# Shaping a nanobody against a four-helix bundle

Let's begin with the surface our nanobody covers. It is a mostly helical patch on a four-helix bundle protein from an Acidobacteriota bacterium, and the sequence may be just one domain of that protein. The patch draws on both ends of the chain and a stretch in the middle, mixing hydrophobic side chains with histidines and arginines.

Here is the target: MPKNSYRDLVAWQIAMDLVDEIYRTVRAFPKDETYALSLQMRKAAMSIPCNIAEGHGRFSLRDFRHFLREARASGLELETEITIASRQRYIDVEREAILLEQTARVGQVINGLIRHLGQRLHDG

And here is the starting nanobody, 116 residues long: EVKLVESGGGLVQPGGSLRLSCAASGSLTRLVTVGWYRQTPGKQRDLVADILLYLATKYGDSVKGRFTISRDNTKNTVYLQMNSLKPEDTAVYYCYGKDVDDNEYWGQGTQVTVSS

Predicted starting complex, target first:
């Protein structure tokens, strides 16, 4: 296993877990949504760990922070899409709460990374 | 939860070398920052070295060029290689880590004494 791999980042790991849950969830959506809400949710979910990985590989704290901000934005989009799915009754309120909590934790971890990077960039 | 335990301290002559180890009882990868601080009596803990997100190292001015920090996630261990030791490096050395939520984890410290 290579050192300094994005795979060791908690943010990437929990984002990958979220992708799994989103894929599982949207599989049960009406087929009319296959190229609409289901697609949008999969894209938003996948974008989170992809941006984390790309940012980590940039060898620049400032670039990494930029990509983490992109990942955070995708998380907010996903939160909105989960809420839409619940309002359409594609998921029940218990499932919505679980997915929102998981998405919020991913966002919290990303925000923490952005904060730590900002502190290091400011101090140095 | 992560517990940090230092080892490798001791008495060494000026110009000598010493390697400190910090073993983590939880996953080291849960920490955003891992590193070493040192403290002399009557003073606050000073940064010796740290590693941020496996990407960037930072060293205190007085140790730059002489000390090297590294981490081995597979062994769950952080290392501090100390070369060209001076009497002013005498201190208690603490392993520390910080997670993404700003929880701090400190070892109990290991004494390094550099004397002629």
């Amino acid at each position: 296993m290579p050192k300094n791999s994005y795979r060791d980042l908690v943010a990437w790991q929990i984002a990958m877990d979220l992708v799994d849950e989103i894929y599982r969830t949207v599989r049960a959506f009406p087929k009319d949504e296959t190229y609409a809400l289901s697609l949008q949710m999969r894209k938003a979910a996948m974008s989170i760990p992809c941006n984390i990985a790309e940012g980590h590989g940039r060898f620049s704290l400032r670039d990494f922070r930029h990509f983490l901000r992109e990942a955070r934005a995708s998380g907010l989009e996903l939160e909105t899409e989960i809420t839409i799915a619940s309002r359409q009754r594609y998921i029940d309120v218990e499932r919505e709460a679980i997915l929102l909590e998981q998405t919020a934790r991913v966002g919290q971890v990303i925000n923490g990374l952005i904060r730590h990077l900002g502190q290091r960039l400011h101090d140095g | 939860e992560v517990k940090l335990v230092e080892s490798g301290g001791g008495l060494v002559q000026p110009g000598g070398s010493l390697r400190l180890s910090c073993a983590a009882s939880g996953s080291l990868t849960r920490l955003v920052t891992v590193g070493w601080y040192r403290q002399t009596p009557g003073k606050q803990r000073d940064l010796v070295a740290d590693i941020l997100l496996y990407l960037a190292t930072k060293y205190g001015d007085s140790v730059k060029g002489r000390f090297t920090i590294s981490r081995d996630n597979t062994k769950n261990t952080v290392y501090l290689q100390m070369n060209s030791l001076k009497p002013e490096d005498t201190a208690v050395y603490y392993c520390y880590g910080k997670d993404v939520d700003d929880n701090e984890y400190w070892g109990q410290g290991t004494q390094v004494t550099v004397s002629s």

Numbering runs sequentially along each chain, without an antibody scheme. Every structure and binding verdict here comes from computation, and nothing has been measured.

In the starting model, the binder's CDR1 touches target D8, L113 and H116. CDR2 reaches from target N4 across L61 and F64 to R120, while CDR3 lies along the helix from target R105 to H116. Each design makes swaps in the best binder so far, which I'll call the incumbent, and is compared with it.

## 1. L55M/K98Y

Our verdict on L55M/K98Y is that it seems to hurt predicted binding badly. In the incumbent, L55 of CDR2 rests against target H56, L61 and F64, and K98 of CDR3 against target H116. The variant cannot be placed reliably, so we have no new contacts to read. A longer methionine or a bulky tyrosine might crowd the interface. We keep the starting design.

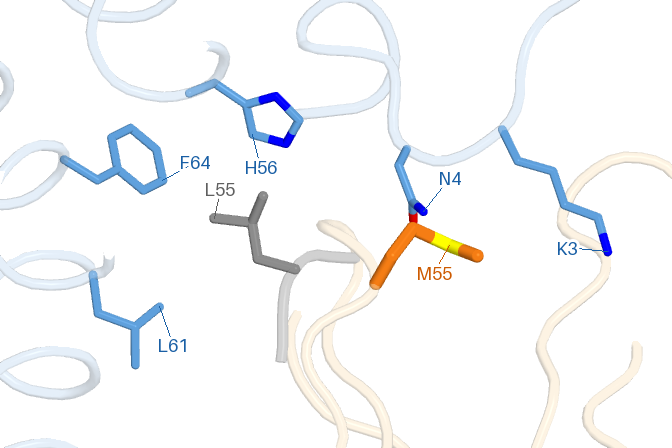
L55M overlaid on the earlier design's pose near target H56, L61 and F64, with the old side chain gray, the new one orange and target residues blue. Here and below, any dashes link polar atoms that lie close in one sampled model; the discussion ignores those that don't recur across predictions.

## 2. D50E/L52P

The D50E/L52P variant is predicted to bind far more weakly than the incumbent. Both CDR2 positions originally meet target R120, D50 through a salt bridge and L52 by lying against it. No trustworthy pose emerges. Glutamate lengthens the acid and proline constrains the backbone, so either could disturb this site.

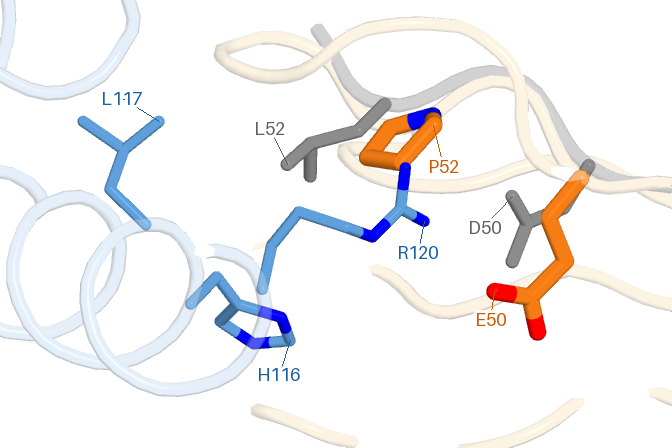
D50E and L52P laid onto the earlier pose, beside target H116, L117 and R120.

## 3. Y54F/D102I

In silico, Y54F/D102I should lower affinity. Binder Y54 sits against target N4, D8 and L9, while D102 in CDR3 forms a salt bridge with target R115 and a hydrogen bond to H116. The variant's pose is uncertain. Isoleucine can make neither polar interaction, which makes it a plausible suspect, though the tyrosine's hydroxyl goes too.

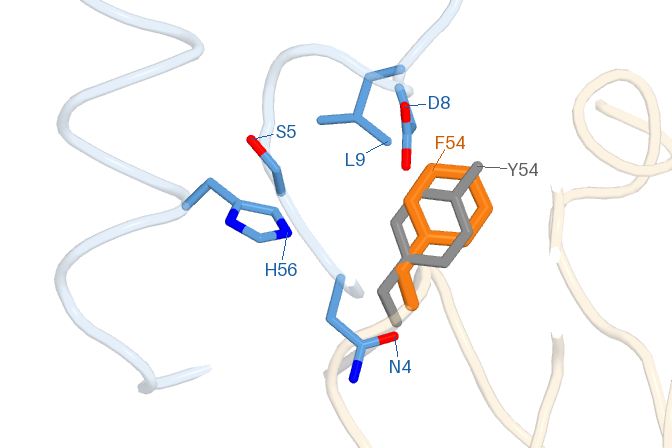
Y54F with target N4, S5, D8, L9 and H56.

## 4. R30I/Y54F

The R30I/Y54F pair seems to help predicted binding. In CDR1, R30 only grazes target V10, whereas I30 settles against it, as we might expect of two hydrophobic side chains. Binder F54 keeps the tyrosine's contacts with target N4, D8 and L9, so the hydroxyl looks dispensable. That strengthens our suspicion of D102I, although neither swap here is tested alone. Both go into the new incumbent.

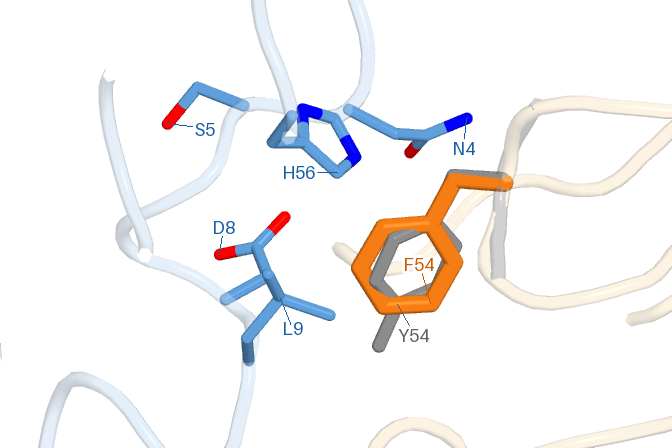
Y54F among target N4, S5, D8, L9 and H56.

## 5. L52F/A56D

It seems that L52F/A56D binds about as strongly as the incumbent, by prediction. Phenylalanine extends binder position 52 from target R120 to L61, H116 and L117. Binder D56 keeps alanine's contact with target L61 and adds a salt bridge and a backbone hydrogen bond to R120. Elsewhere, binder V100 gains a backbone hydrogen bond to target H116 but leaves V109, and binder V32 leaves target L113. Gains and losses may cancel, and the incumbent stays.

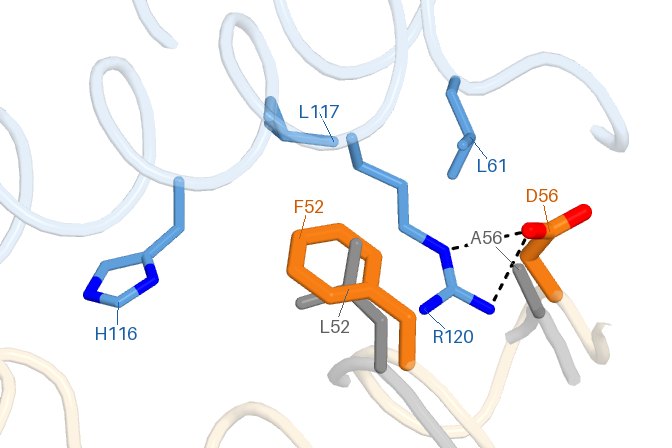
L52F and A56D beside target L61, H116, L117 and R120.

## 6. D50G/L55Y

Computationally, D50G/L55Y should lower affinity sharply. Glycine removes the binder's acid at 50, which pairs with target R120, and tyrosine puts a large ring in place of binder L55. With no dependable pose, we cannot separate lost charge from possible crowding.

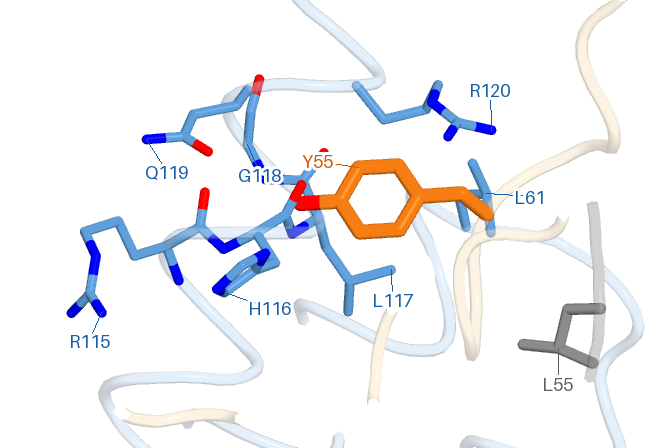
L55Y superimposed on the earlier pose, with target L61 and the stretch from R115 to R120.

## 7. L53V/A56D

L53V/A56D appears to help binding in the model. Shortening binder L53 to valine trades target L113 for F64, while keeping the contact with L117 and a backbone hydrogen bond to target H56. Binder D56 again bridges to target R120 and bonds to it through the backbone. Nearby, binder L52 picks up target H116 and binder L55 gives up F64.

A second acid beside that arginine makes chemical sense, but A56D brought no net gain with L52F, so its companion swap seems to matter. We carry both swaps forward.

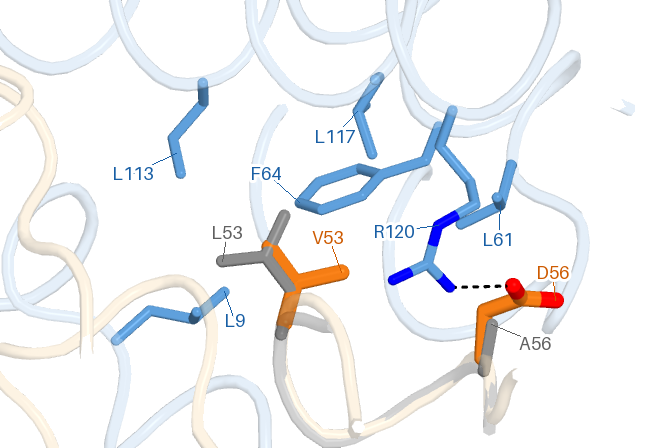
L53V and A56D with target L9, L61, F64, L113, L117 and R120.

## 8. L31F/V32H

The L31F/V32H variant is expected to bind less strongly than the incumbent. CDR1 position 31 has no lasting target contact with either side chain, and H32 meets target L113 and H116 just as valine does. The changes show up elsewhere: binder L52, V53 and V100 lose target L61, L117 and G112 respectively. Binder V100 gains target V10, but binder K58 approaches the similarly charged target R120. Perhaps the bulkier histidine unsettles the fit.

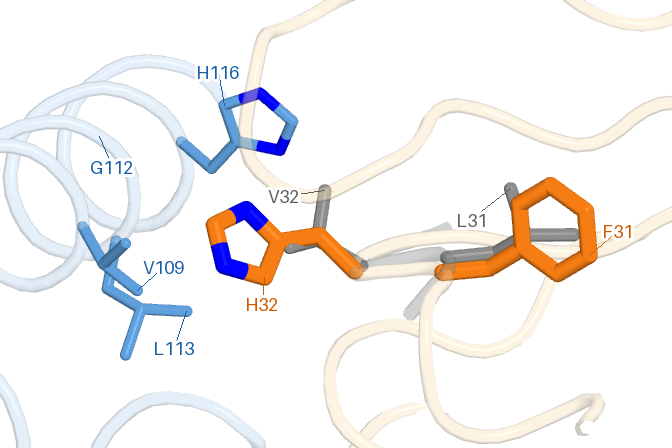
L31F and V32H, shown with target V109, G112, L113 and H116.

## 9. V32H/K98S

In silico, V32H/K98S should reduce affinity. Binder H32 keeps target L113 but loses H116, and the short S98 gives up lysine's contact with H116 too. Binder V100 again gains target V10, and the same losses at target L61, L117 and G112 recur. That repetition points toward the shared histidine, without isolating it.

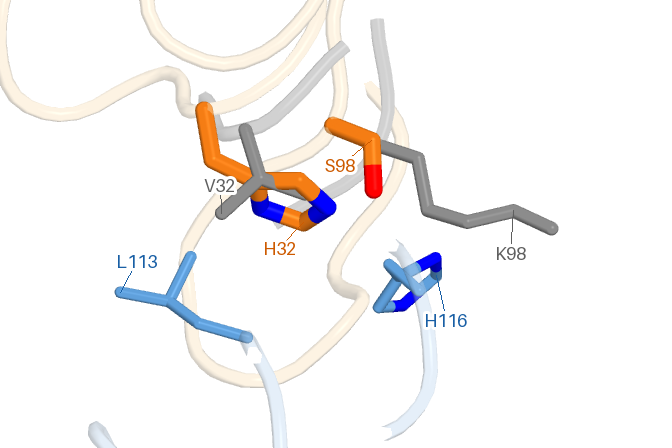
V32H and K98S near target L113 and H116.

## 10. L55V/K98S

Our reading of L55V/K98S is that it helps predicted binding. Binder L55, which by now lies against target H56 and F59, becomes a valine that just brushes H56. Binder S98 likewise only skims target H116, where lysine rested against it. Binder T33 gains a hydrogen bond to H116, while binder L52 loses that histidine and V100 loses target G112.

Smaller side chains may let the loops seat better, but the contacts explain this only partly. Both swaps join the incumbent.

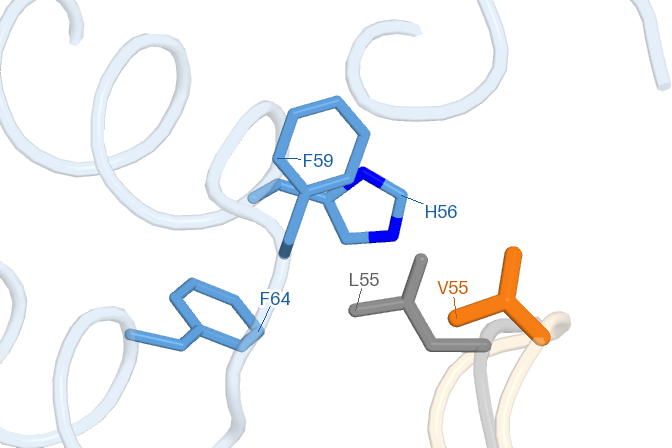
L55V beside target H56, F59 and F64.

## 11. I30V/D50E

The prediction is that I30V/D50E binds much less strongly than the incumbent. Binder V30 hardly reaches target V10, which isoleucine contacts firmly. Binder E50 keeps the salt bridge to target R120 and also lies against it, and binder L52 regains target H116. These modest changes do not explain so large a drop. Charge alone may be insufficient at 50, with the acid's length mattering too.

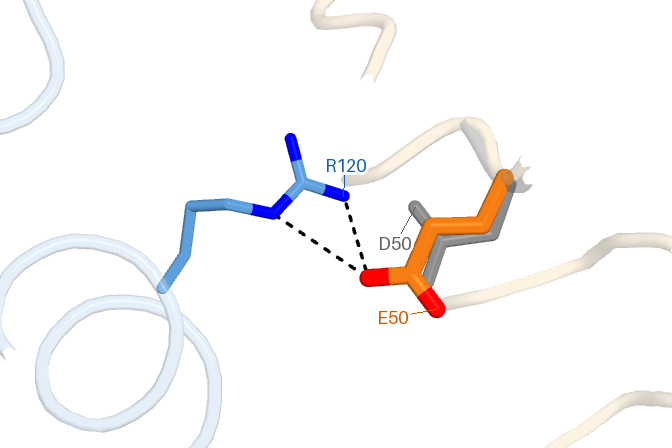
D50E next to target R120.

## 12. D56M/D99L

By computation, D56M/D99L should weaken binding. Binder M56 spreads from target L61 onto F59, S60 and F64, keeping the backbone hydrogen bond to R120 but losing the salt bridge. In CDR3, L99 retains aspartate's backbone hydrogen bond to target H116. Among other shifts, the binder gains contacts at target N4, while T33 loses its bond to target H116 and V53 leaves target L117. The extra hydrophobic contact apparently fails to repay the losses.

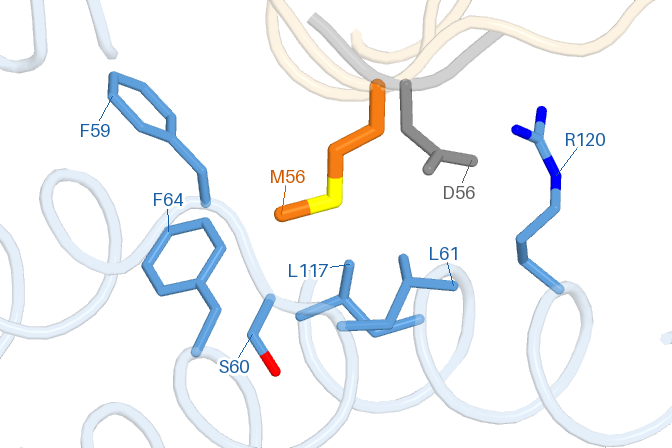
D56M with target F59, S60, L61, F64, L117 and R120.

## 13. I51L/T57D

I51L/T57D seems to hurt modelled binding. In CDR2, neither residue at 51 steadily touches the target, and either residue at 57 makes only glancing contact with target R120. Binder F54 loses target S5, but the contacts offer little explanation. An acid merely near the arginine is no guarantee of a salt bridge.

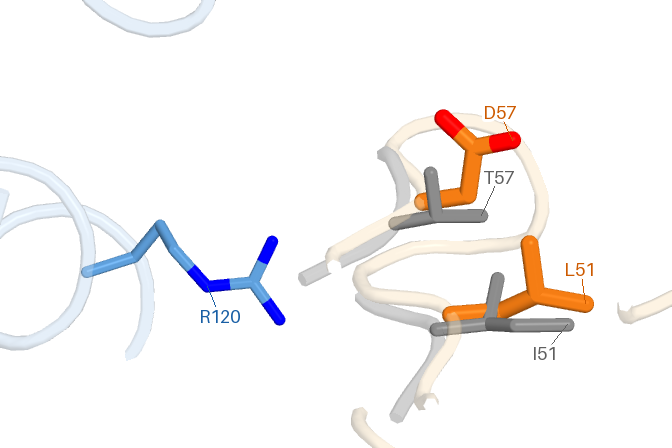
I51L and T57D, with target R120.

## 14. D50Y/S98N

It seems that D50Y/S98N binds far less strongly than the incumbent, according to the prediction. Tyrosine replaces the binder's acid facing target R120, and asparagine enlarges the serine that skims target H116. The resulting pose is too uncertain to interpret, but losing the salt bridge is a plausible cause.

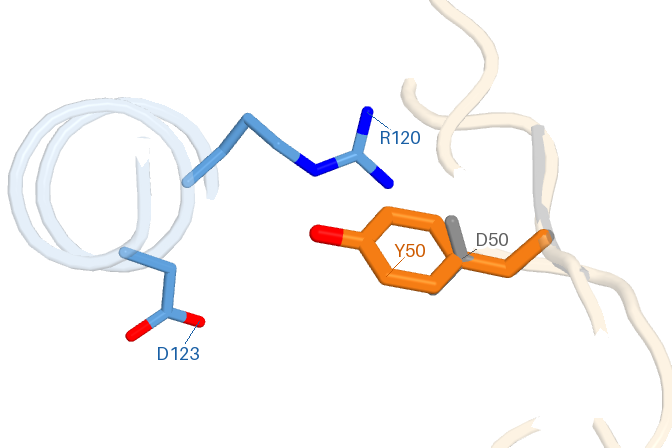
D50Y placed on the earlier pose, near target R120 and D123.

## 15. V32S/D102T

In silico, V32S/D102T should cut affinity severely. Binder S32 still touches target H116 and adds a hydrogen bond, but abandons valine's hydrophobic partner, target L113. Binder T102 scarcely reaches target R115, losing aspartate's salt bridge there and its hydrogen bond to H116. Binder T33 also loses its bond to H116, amid smaller packing shifts. Small polar residues seem poor substitutes in this combination.

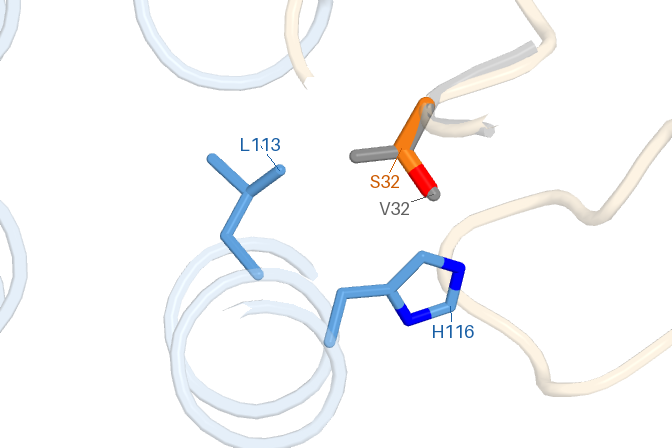
V32S beside target L113 and H116.

## 16. F54N/D101Y

The call on F54N/D101Y is that it hurts predicted binding. The ring of binder F54 covers target S5, D8 and L9, whereas asparagine touches only N4. In CDR3, Y101 leans on target Q108 in place of aspartate's salt bridge with R105. Either the lost ring or the lost charge could be responsible.

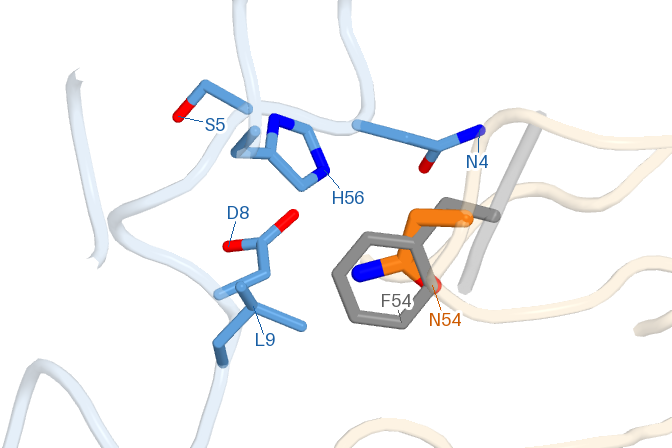
F54N with target N4, S5, D8, L9 and H56.

## 17. I30D/F54G

The I30D/F54G variant is predicted to bind far more weakly than the incumbent. Binder D30 has little contact with hydrophobic target V10. Binder G54 makes a backbone hydrogen bond to target H56, but has no ring to cover S5, D8 and L9. Binder T29 and V32 also let go of target D8 and L113. A few new contacts at target N4 and H116 apparently cannot replace this packing.

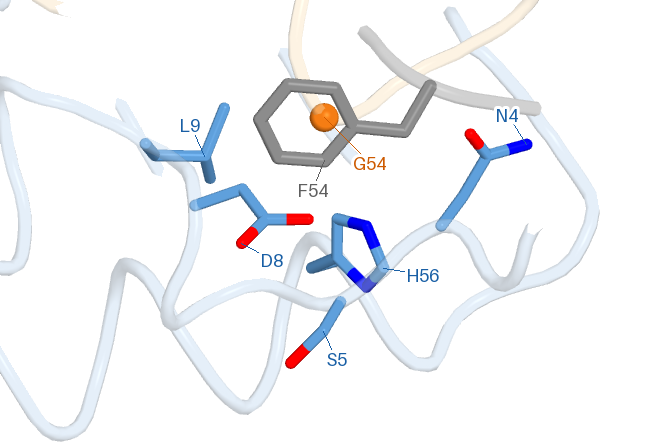
F54G amid target N4, S5, D8, L9 and H56.

## What this target wants

The best binder overall is design 10, carrying R30I/L53V/Y54F/L55V/A56D/K98S. It is predicted to bind far better than the start, with a confidently modelled interface.

Here is its sequence: EVKLVESGGGLVQPGGSLRLSCAASGSLTILVTVGWYRQTPGKQRDLVADILVFVDTKYGDSVKGRFTISRDNTKNTVYLQMNSLKPEDTAVYYCYGSDVDDNEYWGQGTQVTVSS

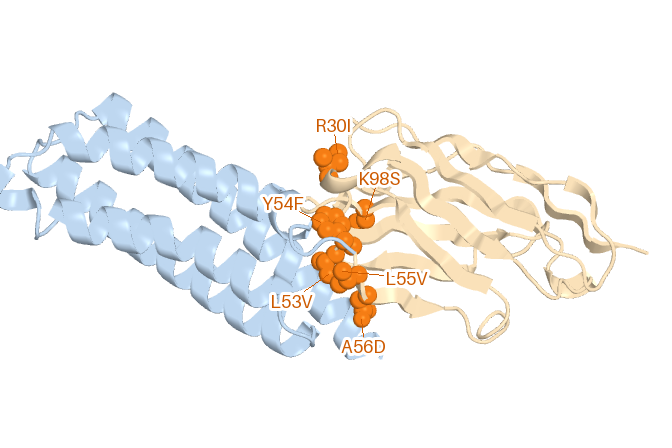
The final complex, with the target pale blue, the binder pale orange and side chains that differ from the start as orange spheres.

Because swaps always come in pairs, these preferences are inferences. The predictions favor acids facing the target's arginines: binder D50 and D56 at R120, D101 at R105, and D102 at R115. Aspartate at 50 looks especially important, since every design replacing it, even with glutamate, fares far worse.

They also favor well-sized hydrophobic side chains on the binder: isoleucine at 30 against target V10, valine at 32 against L113 and H116, valine at 53 against F64 and L117, and an aromatic ring at 54 over D8 and L9. Binder L52 and V100, lying along the target's C-terminal helix, complete the packing, and binder T33, D99 and D102 hydrogen-bond to target H116.

At binder positions 55 and 98, the predictions favor the small valine and serine together. They argue against bulk there, against polar residues at 30 and 32, against removing the ring at 54, and against trading a salt bridge for more surface contact.